Editing a minibinder against a cyanobacterial SnoaL-like protein

The target was a SnoaL-like domain-containing protein from Cyanophyceae, and the sequence used may represent just one of its domains.

Target sequence: MDPSPLFVTPETKQETILDIAKRLIAAVEANNIEEYITYFAPDGAYKIANNPPIIGPQAIKDFALPIMGMFSKVSHDVHNMWQVDDNTVTVELDVTYFRKDGKVFKFPCLNIIRFQGNKVQEYQAFLDANPAFS

The binder had 78 residues and met the target with two helices.

Starting binder sequence: DDDDEEAALAAILRKLASLMDVLITLIFRVEARLENASGEERRELERELRVLRAMLREAMRDFAEKNAERERARRRRQ

The site on the target centred on a largely nonpolar helical stretch bearing Asp62, Phe63, Pro66, Ile67 and Met70. To one side ran a loop from Asn51 to Ile55; to the other lay the strand residue Arg99, nearby Asp101, and the C-terminal Phe133 and Ser134. All structures and effects described here were predicted, and none rests on a binding measurement. Each round edited the best binder so far, the working design, and was compared with it.

Round 1. Glu35Asp shortened an acidic side chain in the binder's first helix that had no stable contact with the target. Predicted binding was greatly reduced, and the edit was dropped. Asp35 formed a salt bridge with target Lys103, but binder Met20 lost its packing against target Ile67. An exposed ion pair may have been poor compensation for that nonpolar contact.

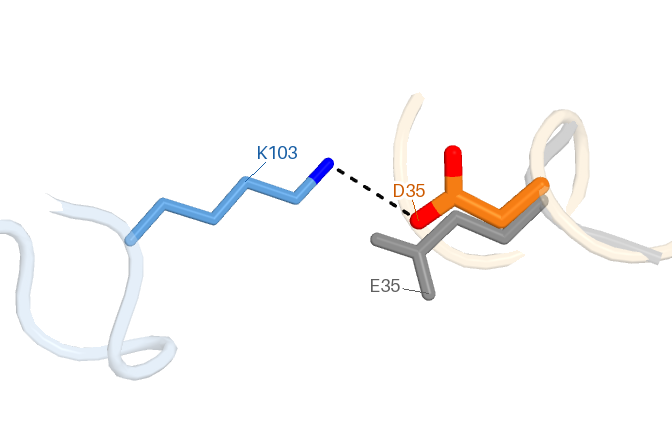
Glu35Asp near target Lys103, with the old binder laid onto the new pose; in the close-ups the old side chain is gray, the new one orange and target residues blue. Only one of the repeated predictions is pictured each time, with dashes for its possible hydrogen bonds; only those that persist from model to model count as bonds in the text.

Round 2. Ile24Met replaced a branched first-helix residue that rested on target Pro66 and Met70. It was predicted to weaken binding severely and was not kept. Met24 retained both partners and reached target Gly69, while binder Met20 again came away from target Ile67. The longer, more flexible chain perhaps seated the helix less well than compact isoleucine.

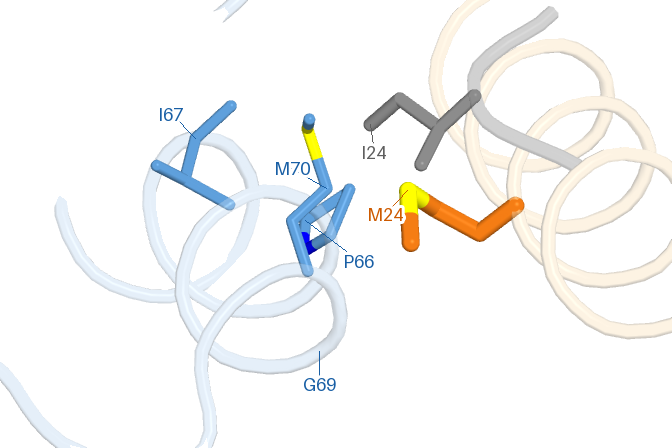
Ile24Met with target Pro66, Ile67, Gly69 and Met70.

Round 3. Met20Phe and Ile24Gln came together in the first helix, where Met20 had lain against target Phe63, Pro66 and Ile67, and Ile24 against Pro66 and Met70. The pair was far inferior by the score and was discarded. Phe20 kept only Pro66, and Gln24 touched Pro66 and hydrogen-bonded to the target's Gly69 backbone. Binder Phe28 left target Met70, and binder Glu31 lost its salt bridge to target Arg99. Binder Arg53 gained packing on those two target residues and a salt bridge to Asp101. Disrupted nonpolar packing was the likely cost, though the two edits could not be separated.

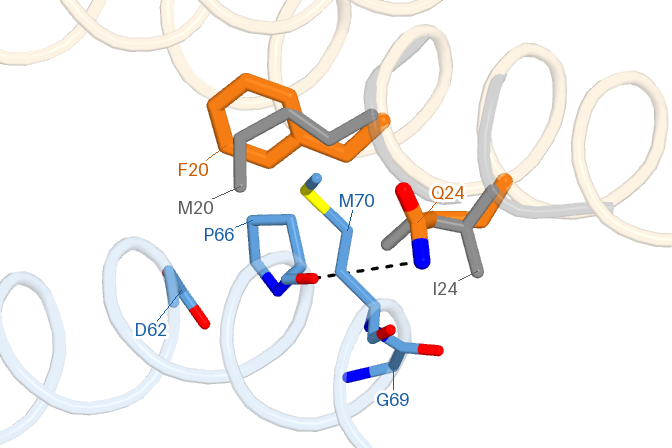
Met20Phe and Ile24Gln with target Asp62, Pro66, Gly69 and Met70, the old binder laid onto the new pose.

Round 4. Asp21Met changed a first-helix residue that grazed target Pro66. With it came Asn67Met in the second helix, where the asparagine had packed on target Ile54 and Ile55 and hydrogen-bonded to the Ile55 backbone. Predicted binding fell sharply, and neither edit was retained. The binder adopted a different pose, with Met21 on target Phe126 and Leu127, and Met67 brushing Arg114, Glu122 and Gln124. Methionine cannot replace the amide's hydrogen bond, which may have fixed the original register, but either edit could have caused the move.

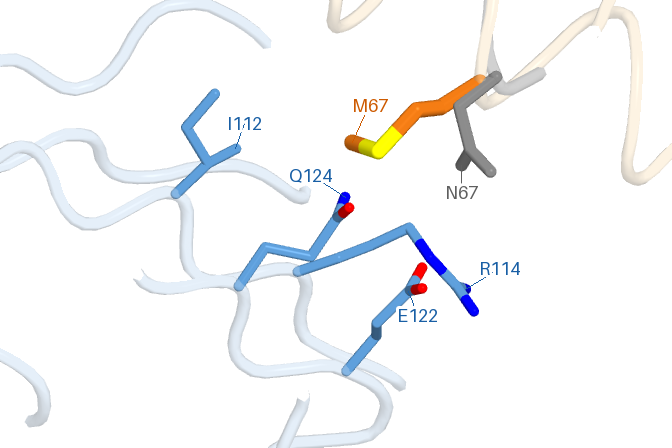
Asn67Met with target Ile112, Arg114, Glu122 and Gln124, the old binder laid onto the new pose.

Round 5. Leu56Met altered a second-helix residue in marginal contact with target Phe133. The edit was predicted to weaken binding greatly and was set aside. Met56 just reached target Ile67 instead, binder Met20 lost that same residue, and binder Arg53 lost its hydrogen bond to the target's Ser134 backbone. Leucine may have mattered mainly by supporting its neighbours.

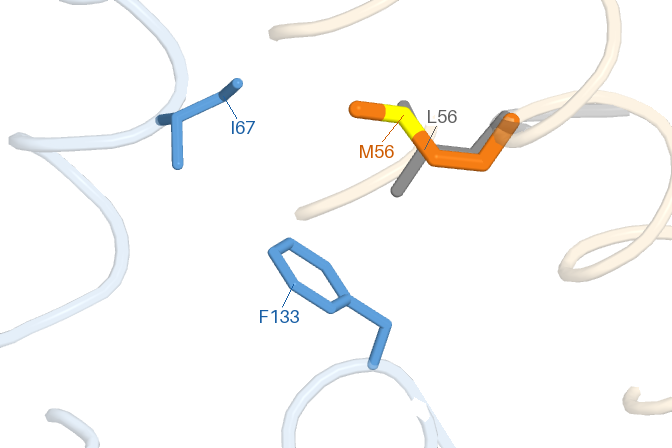
Leu56Met with target Ile67 and Phe133.

Round 6. Phe28Met and Met60Glu edited one residue in each helix: Phe28 had packed against target Met70 and Arg99, and Met60 against target Phe63. The variant was much inferior by the score and went no further. It could not be docked with confidence, so no new contacts could be read. Losing an aromatic face or placing a carboxylate against a nonpolar surface could each have been responsible.

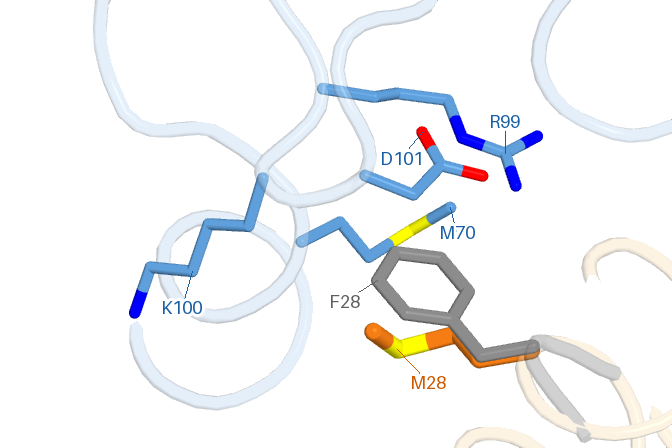
Phe28Met with target Met70, Arg99, Lys100 and Asp101, the variant laid onto the earlier design's pose.

Round 7. Val51Asp and Glu71Met both lay in the second helix, where Val51 had no lasting target contact and Glu71 leaned on target Ile55. Predicted binding was improved, and both edits entered the working design. Asp51 remained out of steady contact, and Met71 packed on Ile55. A nonpolar chain plausibly suited that isoleucine better than a charged one, although neither edit was tested alone.

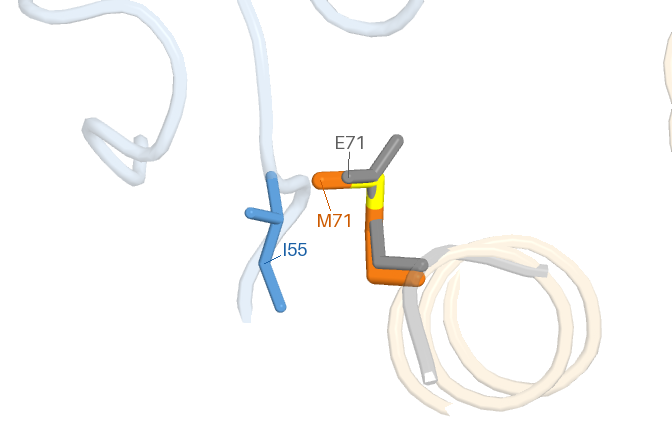
Glu71Met with target Ile55.

Round 8. Asp21Lys reversed the charge of the first-helix residue that skimmed target Pro66. It was predicted to weaken binding, so the aspartate stayed. Lys21 touched Pro66 just as lightly. Binder Met60 lost a contact with target Ile67, and binder Arg53 was no longer close to the like charges of target Arg99 and Lys103. These mixed changes offered no clear explanation.

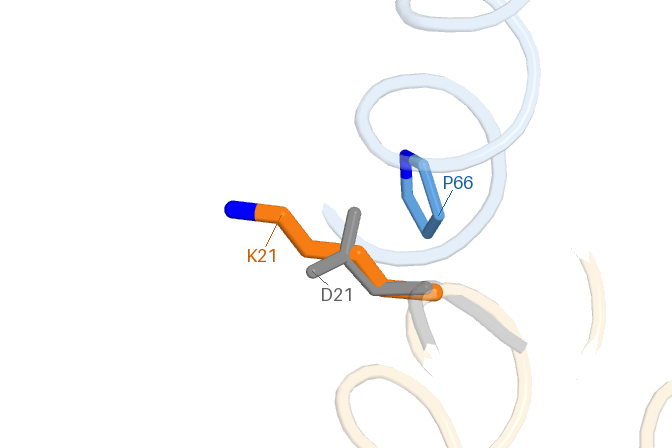
Asp21Lys with target Pro66.

Round 9. Arg61Leu replaced a second-helix arginine that packed against target Pro52. The variant was superior by the score and became the working design. Leu61 packed on the same proline, probably covering its nonpolar ring without the cost of partly burying a charge. Binder Arg53 moved away from target Lys103 and binder Met60 from target Ile67, but both shifts had also occurred in round 8, so they were unlikely to explain the gain.

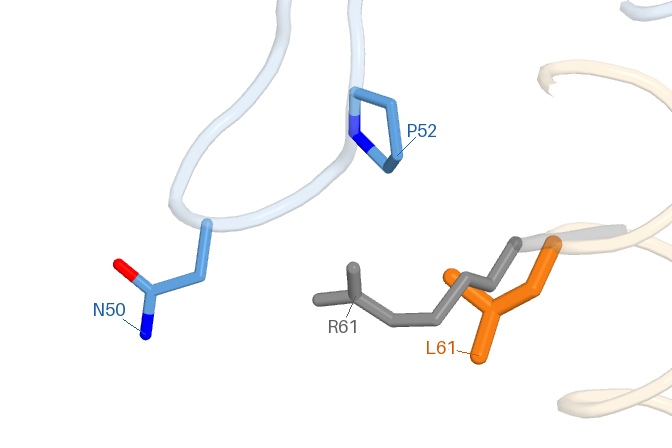
Arg61Leu with target Asn50 and Pro52.

Round 10. Arg57Gln removed a charge from the second helix, at a residue that only just met target Asn51. Predicted binding was essentially unchanged, and the working design stood. Gln57 hydrogen-bonded to Asn51, but an exposed bond of this kind competes with water and probably added little.

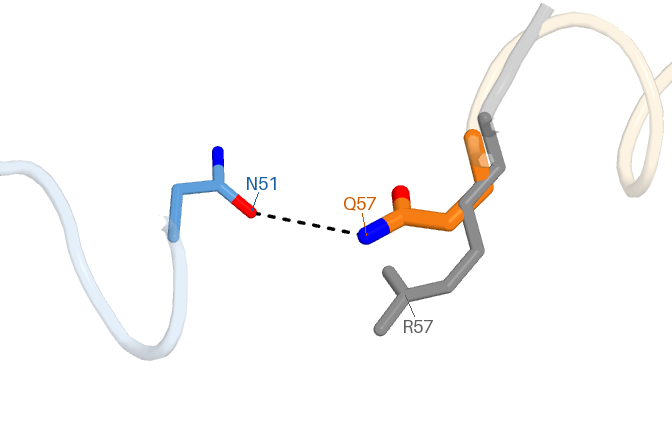
Arg57Gln with target Asn51.

Round 11. Ala17Ser added a hydroxyl to a first-helix residue lightly touching target Asp62 and Pro66. The two designs were about level by the score, and alanine was retained. Ser17 made a hydrogen bond to the Asp62 backbone. Serine was apparently small enough to fit, with the new bond perhaps only repaying the water it displaced.

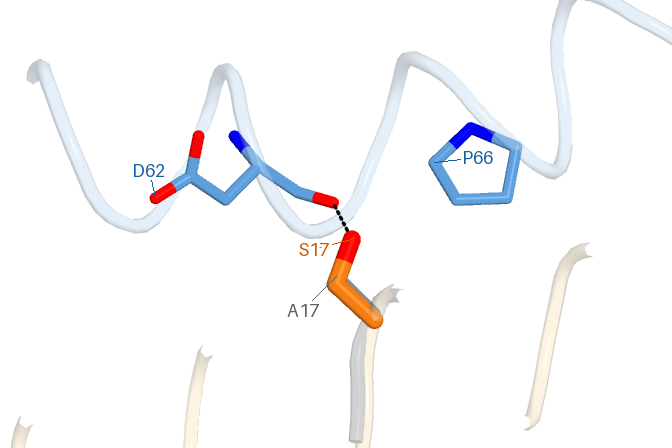
Ala17Ser with target Asp62 and Pro66.

Round 12. Asp21Lys was tried again, now alongside Leu61, with the aspartate still at the edge of target Pro66. Predicted binding was reduced, and the edit was rejected. Lys21 again made only glancing contact, and this time binder Phe28 lost its packing on target Arg99. The same outcome with different contact losses suggested a preference at position 21 itself.

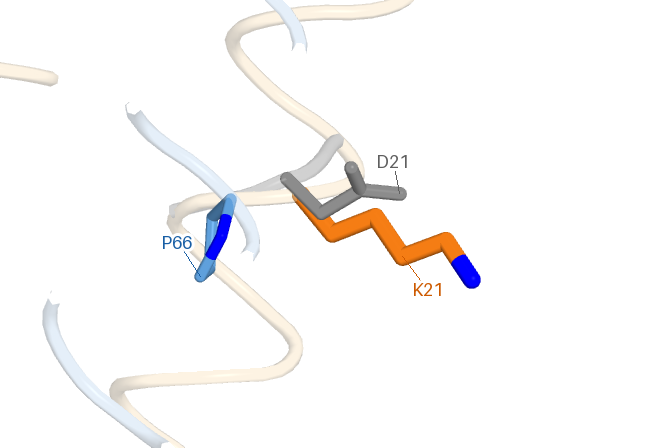
Asp21Lys with target Pro66.

Round 13. Phe28Tyr put a hydroxyl on the first-helix ring that lay against target Met70 and Arg99. This was predicted to weaken binding drastically, and phenylalanine stayed. No reliable pose emerged. Since neither this variant nor the one carrying Met28 could be placed, the site may have needed an aromatic ring with no polar tip.

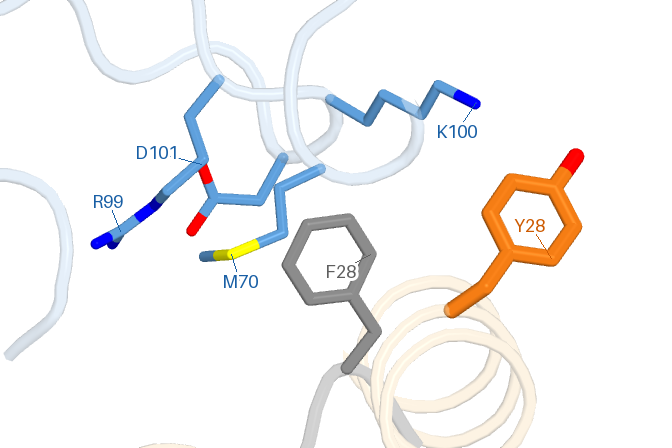
Phe28Tyr with target Met70, Arg99, Lys100 and Asp101.

Round 14. Arg53Val shortened a second-helix residue that packed on target Ser134 and hydrogen-bonded to its backbone, while sitting near the like charge of target Arg99. Predicted binding was greatly reduced, so arginine remained. Val53 merely brushed target Phe133. The arginine's reach to the target's C-terminus was probably worth more than any repulsion it incurred, and valine is also a poorer helix former.

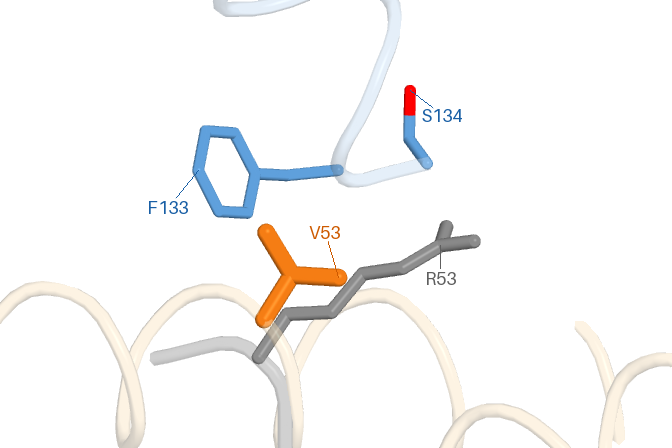
Arg53Val with target Phe133 and Ser134.

Round 15. Ala17Phe placed a large ring in the first helix where alanine had grazed target Asp62 and Pro66. The result was far inferior by the score and was not adopted. Phe17 packed on both residues, but binder Met20 lost target Ile67. Given that serine was tolerated, bulk was the likely problem, perhaps propping the helix away from the target.

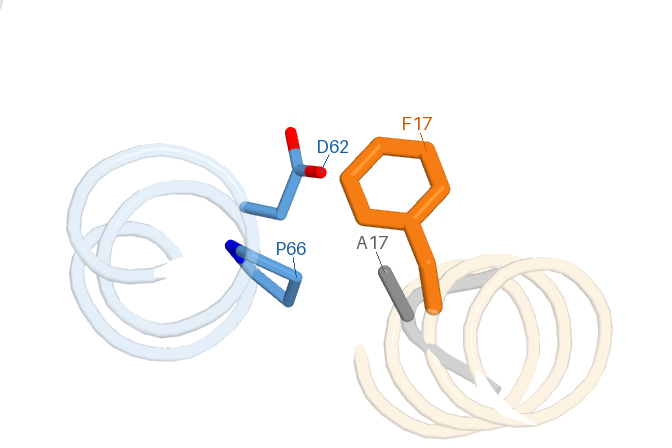
Ala17Phe with target Asp62 and Pro66.

Round 16. Phe63Tyr modified the binder's second-helix ring that nestled among target Ile54, Ala59, Asp62 and Phe63. Predicted binding dropped steeply, and the edit was abandoned. The variant had no dependable pose to inspect. A snug, mostly nonpolar niche may have offered the hydroxyl neither room nor a suitable partner.

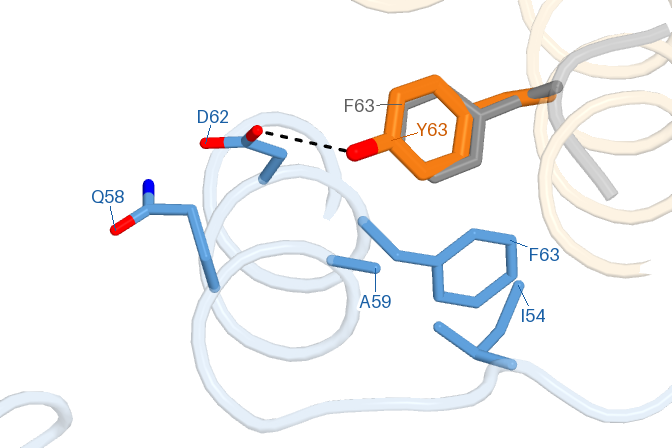
Phe63Tyr with target Ile54, Gln58, Ala59, Asp62 and Phe63.

Round 17. Asp21Asn neutralized the first-helix aspartate bordering target Pro66 while keeping its shape. It was predicted to weaken binding greatly and was not carried forward. Asn21 packed on Pro66 and binder Ile24 gained target Ile67, which binder Met20 lost. Binder Phe28 traded target Met70 and Arg99 for Lys100. Every replacement at position 21 had removed its negative charge, so that charge may have helped position the helix, although no charged partner on the target was evident.

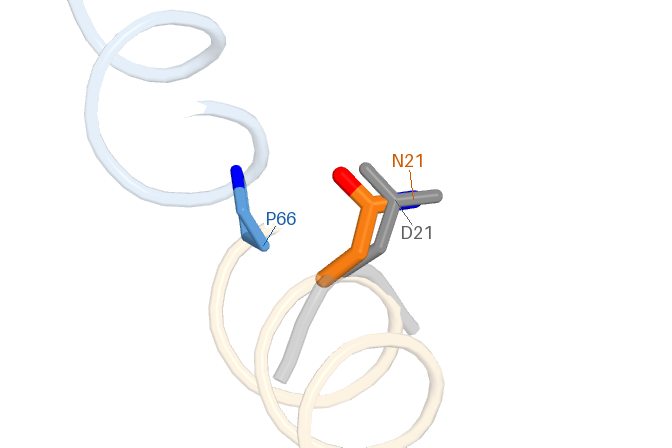
Asp21Asn with target Pro66.

Round 18. Glu5Leu, at a first-helix position with no steady target contact, was combined with Arg57Gln, where the arginine had skimmed target Asn51. Predicted binding was about unchanged, and neither edit was kept. Neither new residue held a contact, so the hydrogen bond of round 10 did not recur. Both positions appeared peripheral.

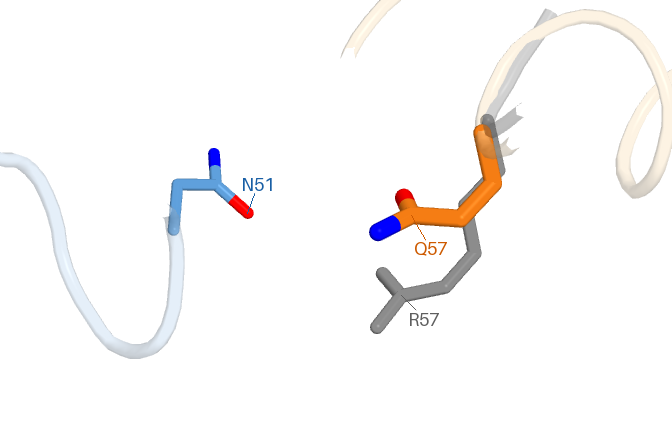
Arg57Gln with target Asn51.

The best design overall was that of round 9, carrying Val51Asp, Arg61Leu and Glu71Met. Its predicted binding was improved over the start, and its interface was modelled with confidence.

Final binder sequence: DDDDEEAALAAILRKLASLMDVLITLIFRVEARLENASGEERRELERELRDLRAMLREAMLDFAEKNAERMRARRRRQ

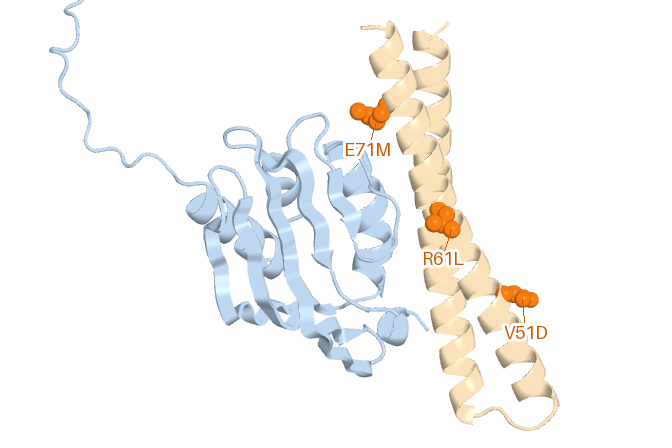
The whole final complex, with the target pale blue, the binder pale orange and side chains that differ from the start as orange spheres.

The predictions favored a closely fitted nonpolar core. On the binder's first helix, this meant Met20 on target Phe63, Pro66 and Ile67, branched Ile24 on Pro66 and Met70, and Phe28 on Met70 and Arg99. On the second, binder Met60 covered target Phe63, and binder Phe63 sat between the target's helix and Ile54, with Leu56 preferred to methionine nearby. Along the target's loop, the predictions favored nonpolar side chains in place of charged ones: binder Leu61 beside Ala64 on target Pro52 and, less certainly because it arrived with Asp51, binder Met71 on target Ile55.

Polar contacts framed that core: binder Arg53 bonded to the target's Ser134 backbone, Asn67 to its Ile55 backbone, and Glu31 to its Arg99, though only Arg53 was tested alone. The predictions also favored a small residue at binder position 17, aspartate at 21 and glutamate at 35. They argued against hydroxyls on the binder's rings at 28 and 63, and against new rim contacts won at the expense of core packing, especially that of binder Met20 on target Ile67.